Side-chain changes in a minibinder against a DUF1840 protein

A phenylalanine on a beta strand offers its aromatic ring to a binding partner on the DUF1840 domain-containing protein from Pseudomonadota. That protein is the target here, and the binder is a helical minibinder of 74 residues. Every structure and every shift in binding described below is a computational prediction, with no measurement to confirm it.

Target sequence: MAIITFKSPAAGDVIMFGKVARVLLEVIGKDPDDARGIVTVAQLPDAIAALRRAASEDKARAEAPPGDADEDDDAPRGMEGPVALWQRAAPLIELMQYALAEEQPVIWE

Starting binder sequence: SDYDKLSAQQKENLKSVLINLANMLPDAESAEDAYEVKDTVFESHPMSPMFLKVLKEQPSFQRLMELKEEHENQ

This is the structural model for those sequences.
């Protein structure tokens, strides 16, 4: 699978293998098969929220047994290899936050 | 240290490079993957001699070079 680069004028590139990028693109409601595309400034808030939600759910699932009522802590994770989804999503969330603050889109290619 | 000699922009670029290496290296399964990581991550940044010196001292860069060598010898 090819490498996908997320870019914005607001921050440095976030680069990942296409298999990882596909998961994140689905989370933000984009077509994972699009080799290039855009997240507009108008779309960034929802994309950030979706990534945060998916990352939080992944972290909570990995850290707590089923039925644990207190799942909102920020304890670190270190399960499975290679890197967990929430760790892979973090750089993209940061890029999108910078892009939103600077009113710039994020593209991928 | 040599890191302290970098400009603020160079420190941000180094951070970006190292984060991208850390995210990609666990998924690199071949010499070709390691080569693509190197080319893609480094292509868009000016590589001054001091920046390269600091970069080459980083464990994640050294790990990338090791993976490339390991897969080439298979």
């Amino acid at each position: 699978m090819a490498i996908i680069t997320f870019k914005s004028p607001a921050a440095g590139d976030v680069i990942m293998f296409g298999k990882v990028a596909r998961v994140l693109l689905e989370v933000i409601g984009k077509d994972p098969d699009d080799a290039r595309g855009i997240v507009t400034v108008a779309q960034l808030p929802d994309a950030i929220a979706a990534l945060r939600r998916a990352a939080s759910e992944d972290k909570a699932r990995a850290e707590a047994p089923p039925g644990d009522a207190d799942e909102d802590d920020d304890a670190p994770r270190g399960m499975e290899g290679p890197v967990a989804l929430w760790q892979r999503a973090a750089p993209l969330i940061e890029l999108m936050q910078y892009a939103l603050a600077e009113e710039q889109p994020v593209i991928w290619e | 240290s040599d890191y302290d000699k970098l400009s603020a922009q160079q420190k941000e670029n180094l951070k970006s490079v190292l984060i991208n290496l850390a995210n990609m290296l666990p998924d690199a399964e071949s010499a070709e993957d390691a080569y693509e990581v190197k080319d893609t991550v480094f292509e868009s940044h000016p590589m001054s001699p001091m920046f390269l010196k600091v970069l080459k001292e980083q464990p994640s860069f050294q790990r990338l070079m090791e993976l490339k060598e390991e897969h080439e010898n298979q």

The phenylalanine is target Phe17, and binder Met24, Asp27, Ala28, Asp33 and Val37 start out around it. Target Ile3, Ile15 and Met16 extend this hydrophobic surface, while binder Asn20 hydrogen bonds to the target's backbone. Each step makes one change to the baseline, meaning the best design so far, and is judged against it.

Changing aspartate 27 to tryptophan, in the binder's first helix, is predicted to be deleterious. The aspartate lies against target Phe17 and Lys19 and forms a salt bridge with target Arg88. The variant cannot be placed reliably on the target, so lost charge pairing and excess bulk are only plausible explanations. Asp27 stays.

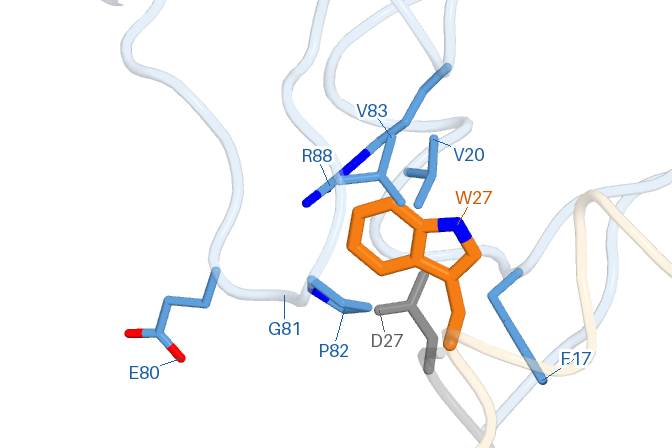
Aspartate 27 (gray) to tryptophan (orange), with target residues including Phe17, Val83 and Arg88 in blue. The close-ups each come from a single predicted structure, whose polar contacts are dashed; some don't hold up in repeat predictions, and the text doesn't count them.

Serine 16 to tryptophan, in the same helix, is predicted to be beneficial. Serine only grazes target Asp13, whereas the broad indole ring reaches target Val14 on the strand and Pro91 and Glu94 on a helix, probably covering surface that serine leaves open. Elsewhere, binder Lys15 gains a salt bridge to target Glu94 and binder Glu29 meets target Met1, while binder Asp27 and Ala28 ease away from target Lys19 and Phe17, respectively. Trp16 joins the baseline.

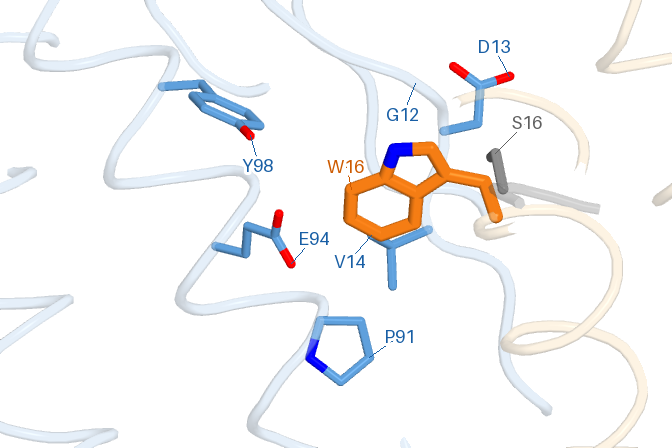
Serine 16 to tryptophan, with target Val14, Pro91, Glu94 and Tyr98.

In the loop after the binder's second helix, histidine 45 to phenylalanine is predicted to be strongly beneficial. Histidine hardly reaches target Asp13, but phenylalanine rests on both Gly12 and Asp13 of the target. Glycine leaves its backbone exposed, which may suit a flat, nonpolar ring. Binder Glu12 also gains a hydrogen bond to target Tyr98. Phe45 is carried forward.

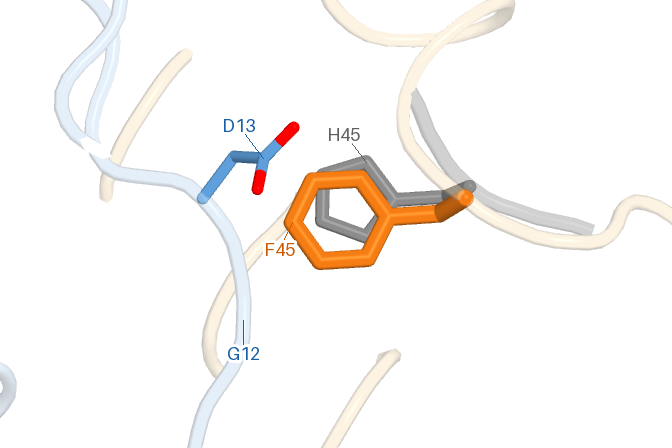
Histidine 45 to phenylalanine, beside target Gly12 and Asp13.

The prediction for threonine 40 to isoleucine, in the binder's second helix, is deleterious. Both side chains touch target Ile3 and Ile15, so the contacts do not explain the result. The smaller size or the hydroxyl of threonine may matter, even beside hydrophobic neighbors. The baseline keeps Thr40.

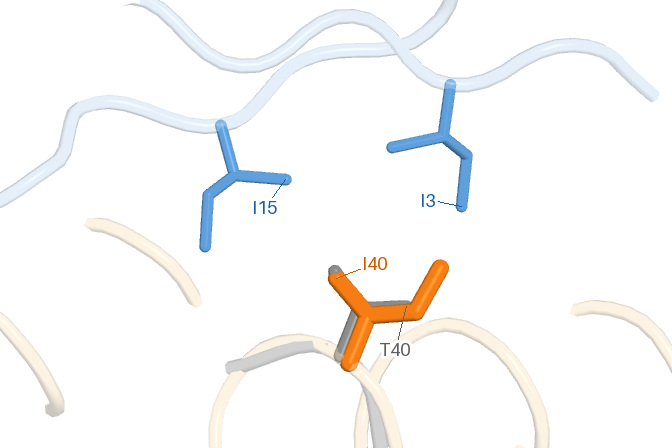
Threonine 40 to isoleucine, with target Ile3 and Ile15.

One position along, valine 41 to alanine is predicted to be strongly deleterious. Valine sits against target Ile15, which the shorter alanine scarcely reaches. Hydrogen bonds from binder Glu12 to target Tyr98 and from binder Asp33 to the backbone of target Met1 also disappear, although Asp33 gains contact with target Phe17. Removing two methyl groups probably leaves a gap in the hydrophobic packing, and Val41 is retained.

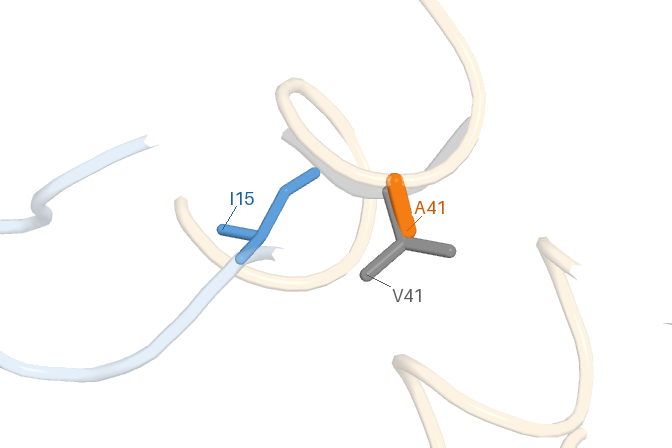
Valine 41 to alanine, next to target Ile15.

Lysine 15 to arginine, in the binder's first helix, is predicted to be neutral. Either positive side chain forms the salt bridge with target Glu94. Binder Asp33 gains contact with target Phe17, while binder Glu12 loses its hydrogen bond to target Tyr98. The baseline is unchanged.

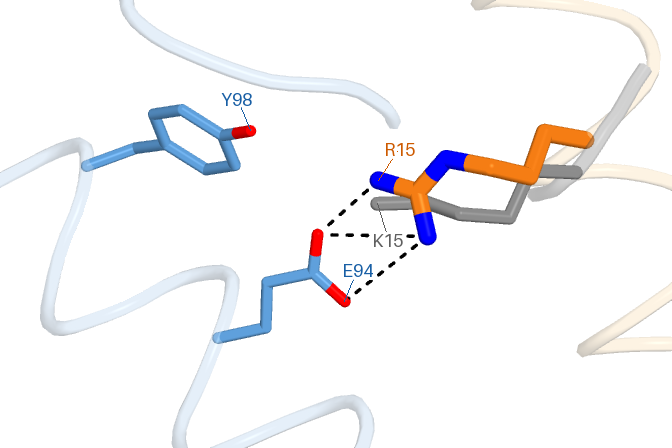
Lysine 15 to arginine, with target Glu94 and Tyr98.

A turn earlier in that helix, changing glutamate 12 to phenylalanine is predicted to be deleterious. Glutamate sits near the like charge of target Glu94, but it also hydrogen bonds to target Tyr98. Phenylalanine removes both interactions and leans on target Ala11 and Tyr98 instead. The new packing apparently does not repay the loss of the polar group, so Glu12 remains.

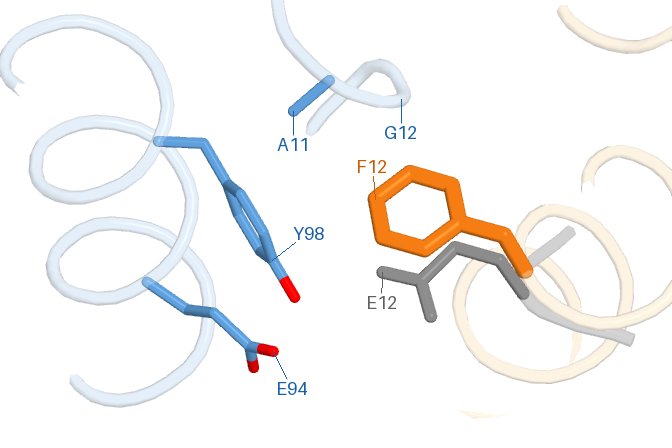
Glutamate 12 to phenylalanine, with target Ala11, Glu94 and Tyr98.

Tryptophan 16 to histidine is predicted to be a deleterious change to the binder. In this baseline the indole spans target Gly12, Val14, Glu94, Leu95 and Tyr98, whereas histidine holds no lasting contact. Binder Lys15 loses its salt bridge and binder Glu12 its hydrogen bond as well. Together with the serine result, this suggests that the position needs a large, mostly nonpolar surface. Trp16 stays.

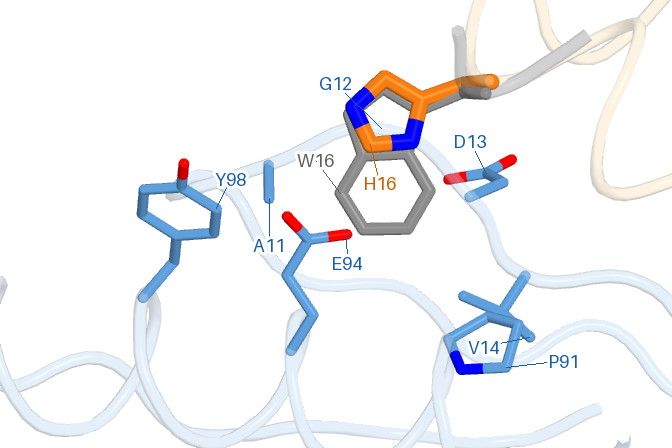
Tryptophan 16 to histidine, with target Gly12, Val14, Glu94 and Tyr98.

In the loop between the binder's first two helices, alanine 28 to isoleucine is predicted to be beneficial. Alanine only brushes target Met1 and Phe17, while isoleucine settles against the Phe17 ring, a likely match for its branched hydrocarbon. The backbone of binder Asn23 gains a hydrogen bond to target Arg88, and binder Asp27 and Asp33 add packing. The Glu12 bond to target Tyr98 and the contact of binder Glu36 with target Ile3 are lost. Ile28 enters the baseline.

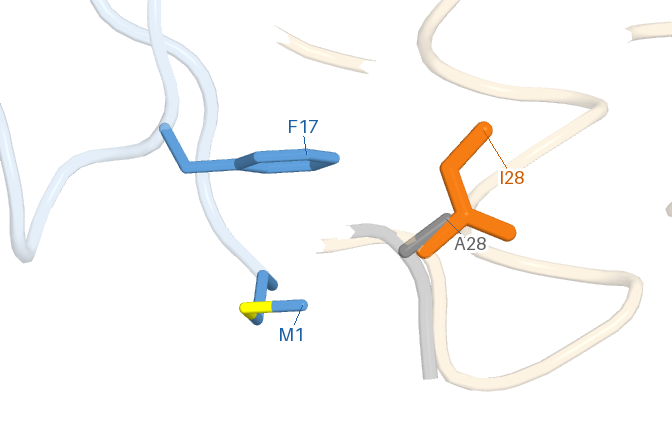
Alanine 28 to isoleucine, with target Met1 and Phe17.

For phenylalanine 45 to lysine in the binder, the predicted effect is strongly deleterious. A positive charge might seem a good partner for target Asp13, yet lysine makes only glancing contact where the ring lay against it. Binder Ser44 also loses its hydrogen bond and packing with Asp13. As with histidine, a more polar side chain appears to serve this loop less well, and Phe45 is kept.

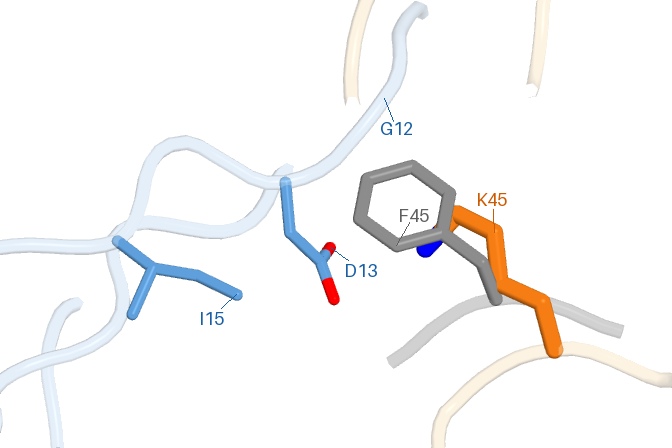
Phenylalanine 45 to lysine, with target Gly12, Asp13 and Ile15.

Valine 37 to arginine, in the binder's second helix, is predicted to be strongly deleterious. Valine is part of the cluster around target Phe17. The variant yields no dependable model of the complex, but a long, charged side chain is presumably hard to accommodate in that nonpolar space. Val37 stays.

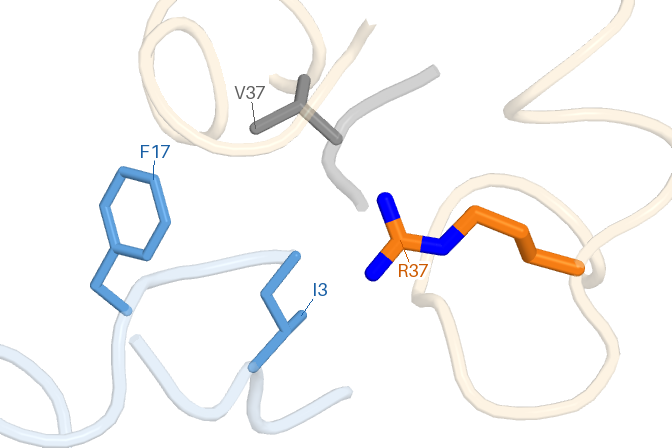
Valine 37 to arginine, with the variant overlaid on the earlier design's pose beside target Ile3 and Phe17.

Changing methionine 24 to tyrosine, in the binder's first helix, is predicted to be strongly deleterious. Methionine fits among target Ile3, Ile15, Met16 and Phe17. With tyrosine the binder's placement is uncertain, leaving no new contacts to interpret. A flexible chain may follow this surface in a way that a rigid ring with a hydroxyl cannot. Met24 is retained.

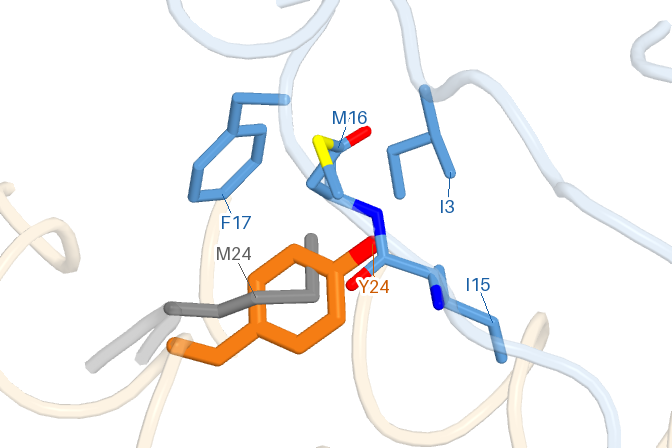
Methionine 24 to tyrosine, with target Ile3, Ile15, Met16 and Phe17.

Back in the binder's second helix, threonine 40 to phenylalanine is predicted to be strongly deleterious. The ring still touches target Ile15 but trades Ile3 for Asp13. Binder Glu36 picks up target Ile3, while binder Val37, Asp27 and Asn23 lose contact with target Phe17, Lys19 and Arg88, respectively. Since isoleucine is also unfavorable here, though less so, the position seems to have little room for bulk. Thr40 remains.

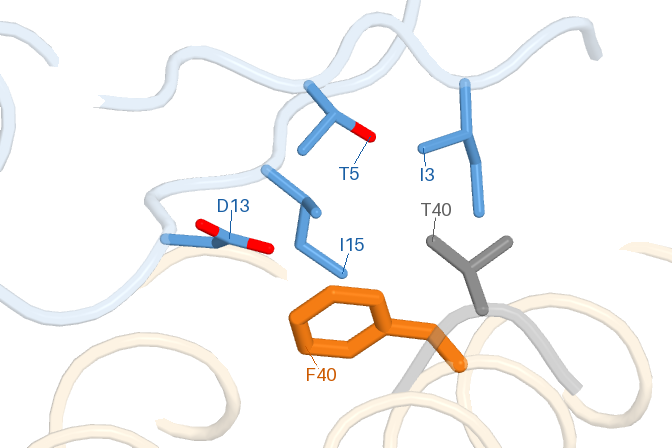
Threonine 40 to phenylalanine, with target Ile3, Thr5, Asp13 and Ile15.

A neutral outcome is predicted for glutamate 29 to methionine, in the loop after the binder's first helix. Glutamate rests against target Met1 and methionine only skims it, which suggests that this contact contributes little. The change is not adopted.

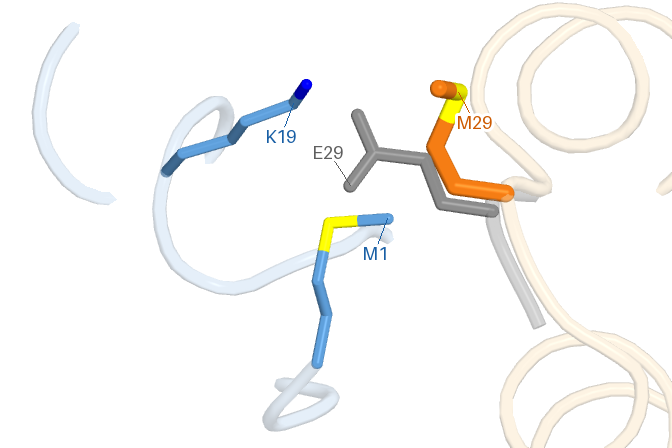
Glutamate 29 to methionine, with target Met1 and Lys19.

Lysine 15 to arginine, now made on the baseline containing Ile28, is predicted to be beneficial. The salt bridge to target Glu94 persists, and binder Asn23 loses its backbone hydrogen bond to target Arg88, so the contacts do not account for the gain. The same change was neutral earlier, a caution against assuming that one comparison holds in every background. Arg15 is carried forward.

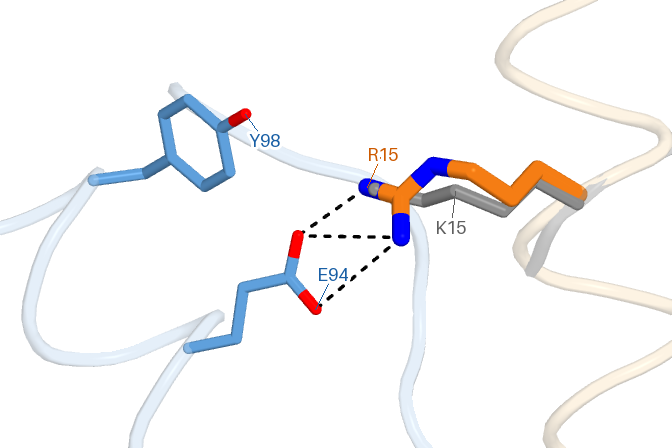
Lysine 15 to arginine, beside target Glu94 and Tyr98.

Early in the binder's first helix, alanine 8 to lysine is predicted to be neutral. Neither residue keeps in touch with the target, so the added charge probably faces solvent. The baseline keeps Ala8.

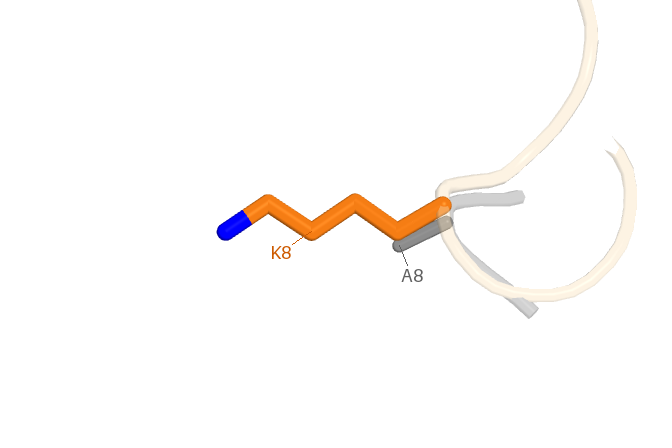
Alanine 8 to lysine, with no target residue near enough to be drawn.

Asparagine 20 to histidine, further along that helix, is predicted to be strongly deleterious. Asparagine lies against target Ile15 and hydrogen bonds to the backbone of both Asp13 and Ile15. Histidine keeps the Ile15 interactions and adds contact with target Val14, but loses the Asp13 bond. Binder Trp16 shifts from target Ala11, Gly12 and Tyr98 toward Pro91, and binder Asn23 bonds to the backbone of target Gln87. The larger ring may be pushing the helix out of position. Asn20 stays.

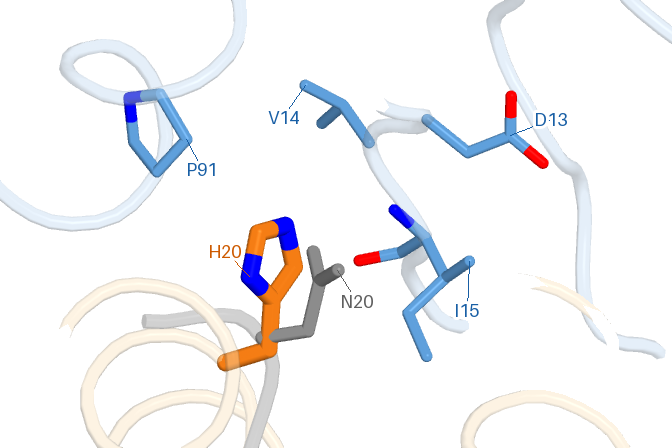
Asparagine 20 to histidine, with target Asp13, Val14, Ile15 and Pro91.

At the same position, asparagine 20 to serine is predicted to be neutral. Serine preserves the packing and backbone hydrogen bond with target Ile15, and binder Glu36 gains a bond to the backbone of target Met1. Serine also lacks the bond to target Asp13, so that loss alone is unlikely to explain the histidine result, and size is the more plausible cause. The baseline is unchanged.

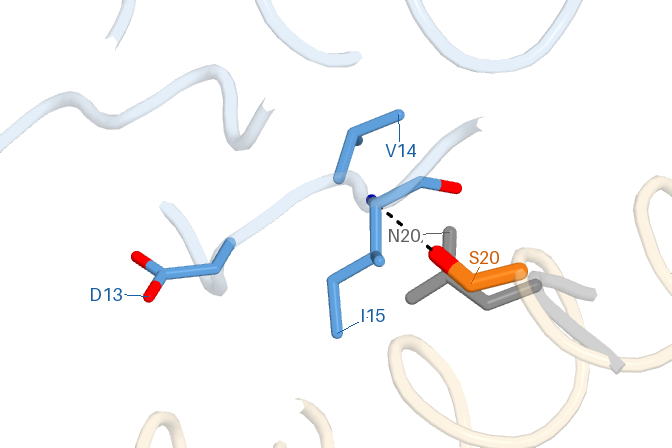
Asparagine 20 to serine, with target Asp13, Val14 and Ile15.

The best design overall combines serine 16 to tryptophan, histidine 45 to phenylalanine, alanine 28 to isoleucine and lysine 15 to arginine. Together these changes are predicted to be strongly beneficial relative to the start, and the interface is modelled with confidence.

Final binder sequence: SDYDKLSAQQKENLRWVLINLANMLPDIESAEDAYEVKDTVFESFPMSPMFLKVLKEQPSFQRLMELKEEHENQ

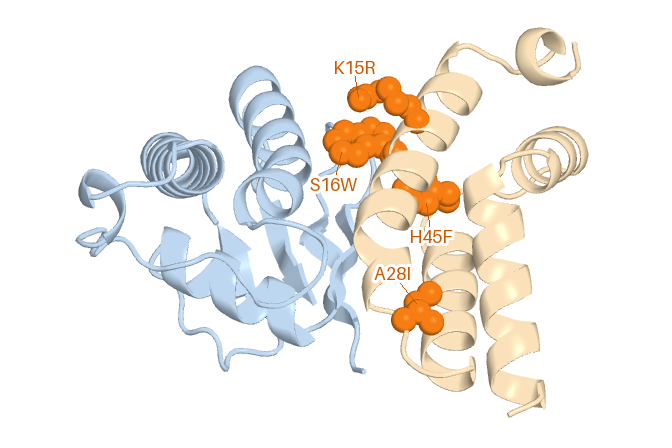
The whole final complex, with the target in pale blue, the binder in pale orange and side chains that differ from the start as orange spheres.

The predictions favor a binder that covers target Ile3, Ile15 and Phe17 with closely fitted side chains: flexible methionine at 24, branched hydrophobic residues at 28, 37 and 41, and compact threonine at 40. They favor large aromatic residues on the target's Gly12 loop, with binder Phe45 against Gly12 and Asp13, and binder Trp16 reaching across to target Leu95 and Tyr98. The preferred polar contacts come from a small hydrogen-bonding residue at binder position 20 facing the backbone of target Ile15, aspartate at 27 facing target Arg88, and a positive residue at 15 facing target Glu94, with arginine preferred in the final background.

Binder positions 8 and 29 tolerate the changes tried. The predictions argue against extra bulk at 20, 24, 27 or 40, smaller side chains at 16 or 41, a long positive residue at 37 or 45, and phenylalanine in place of Glu12.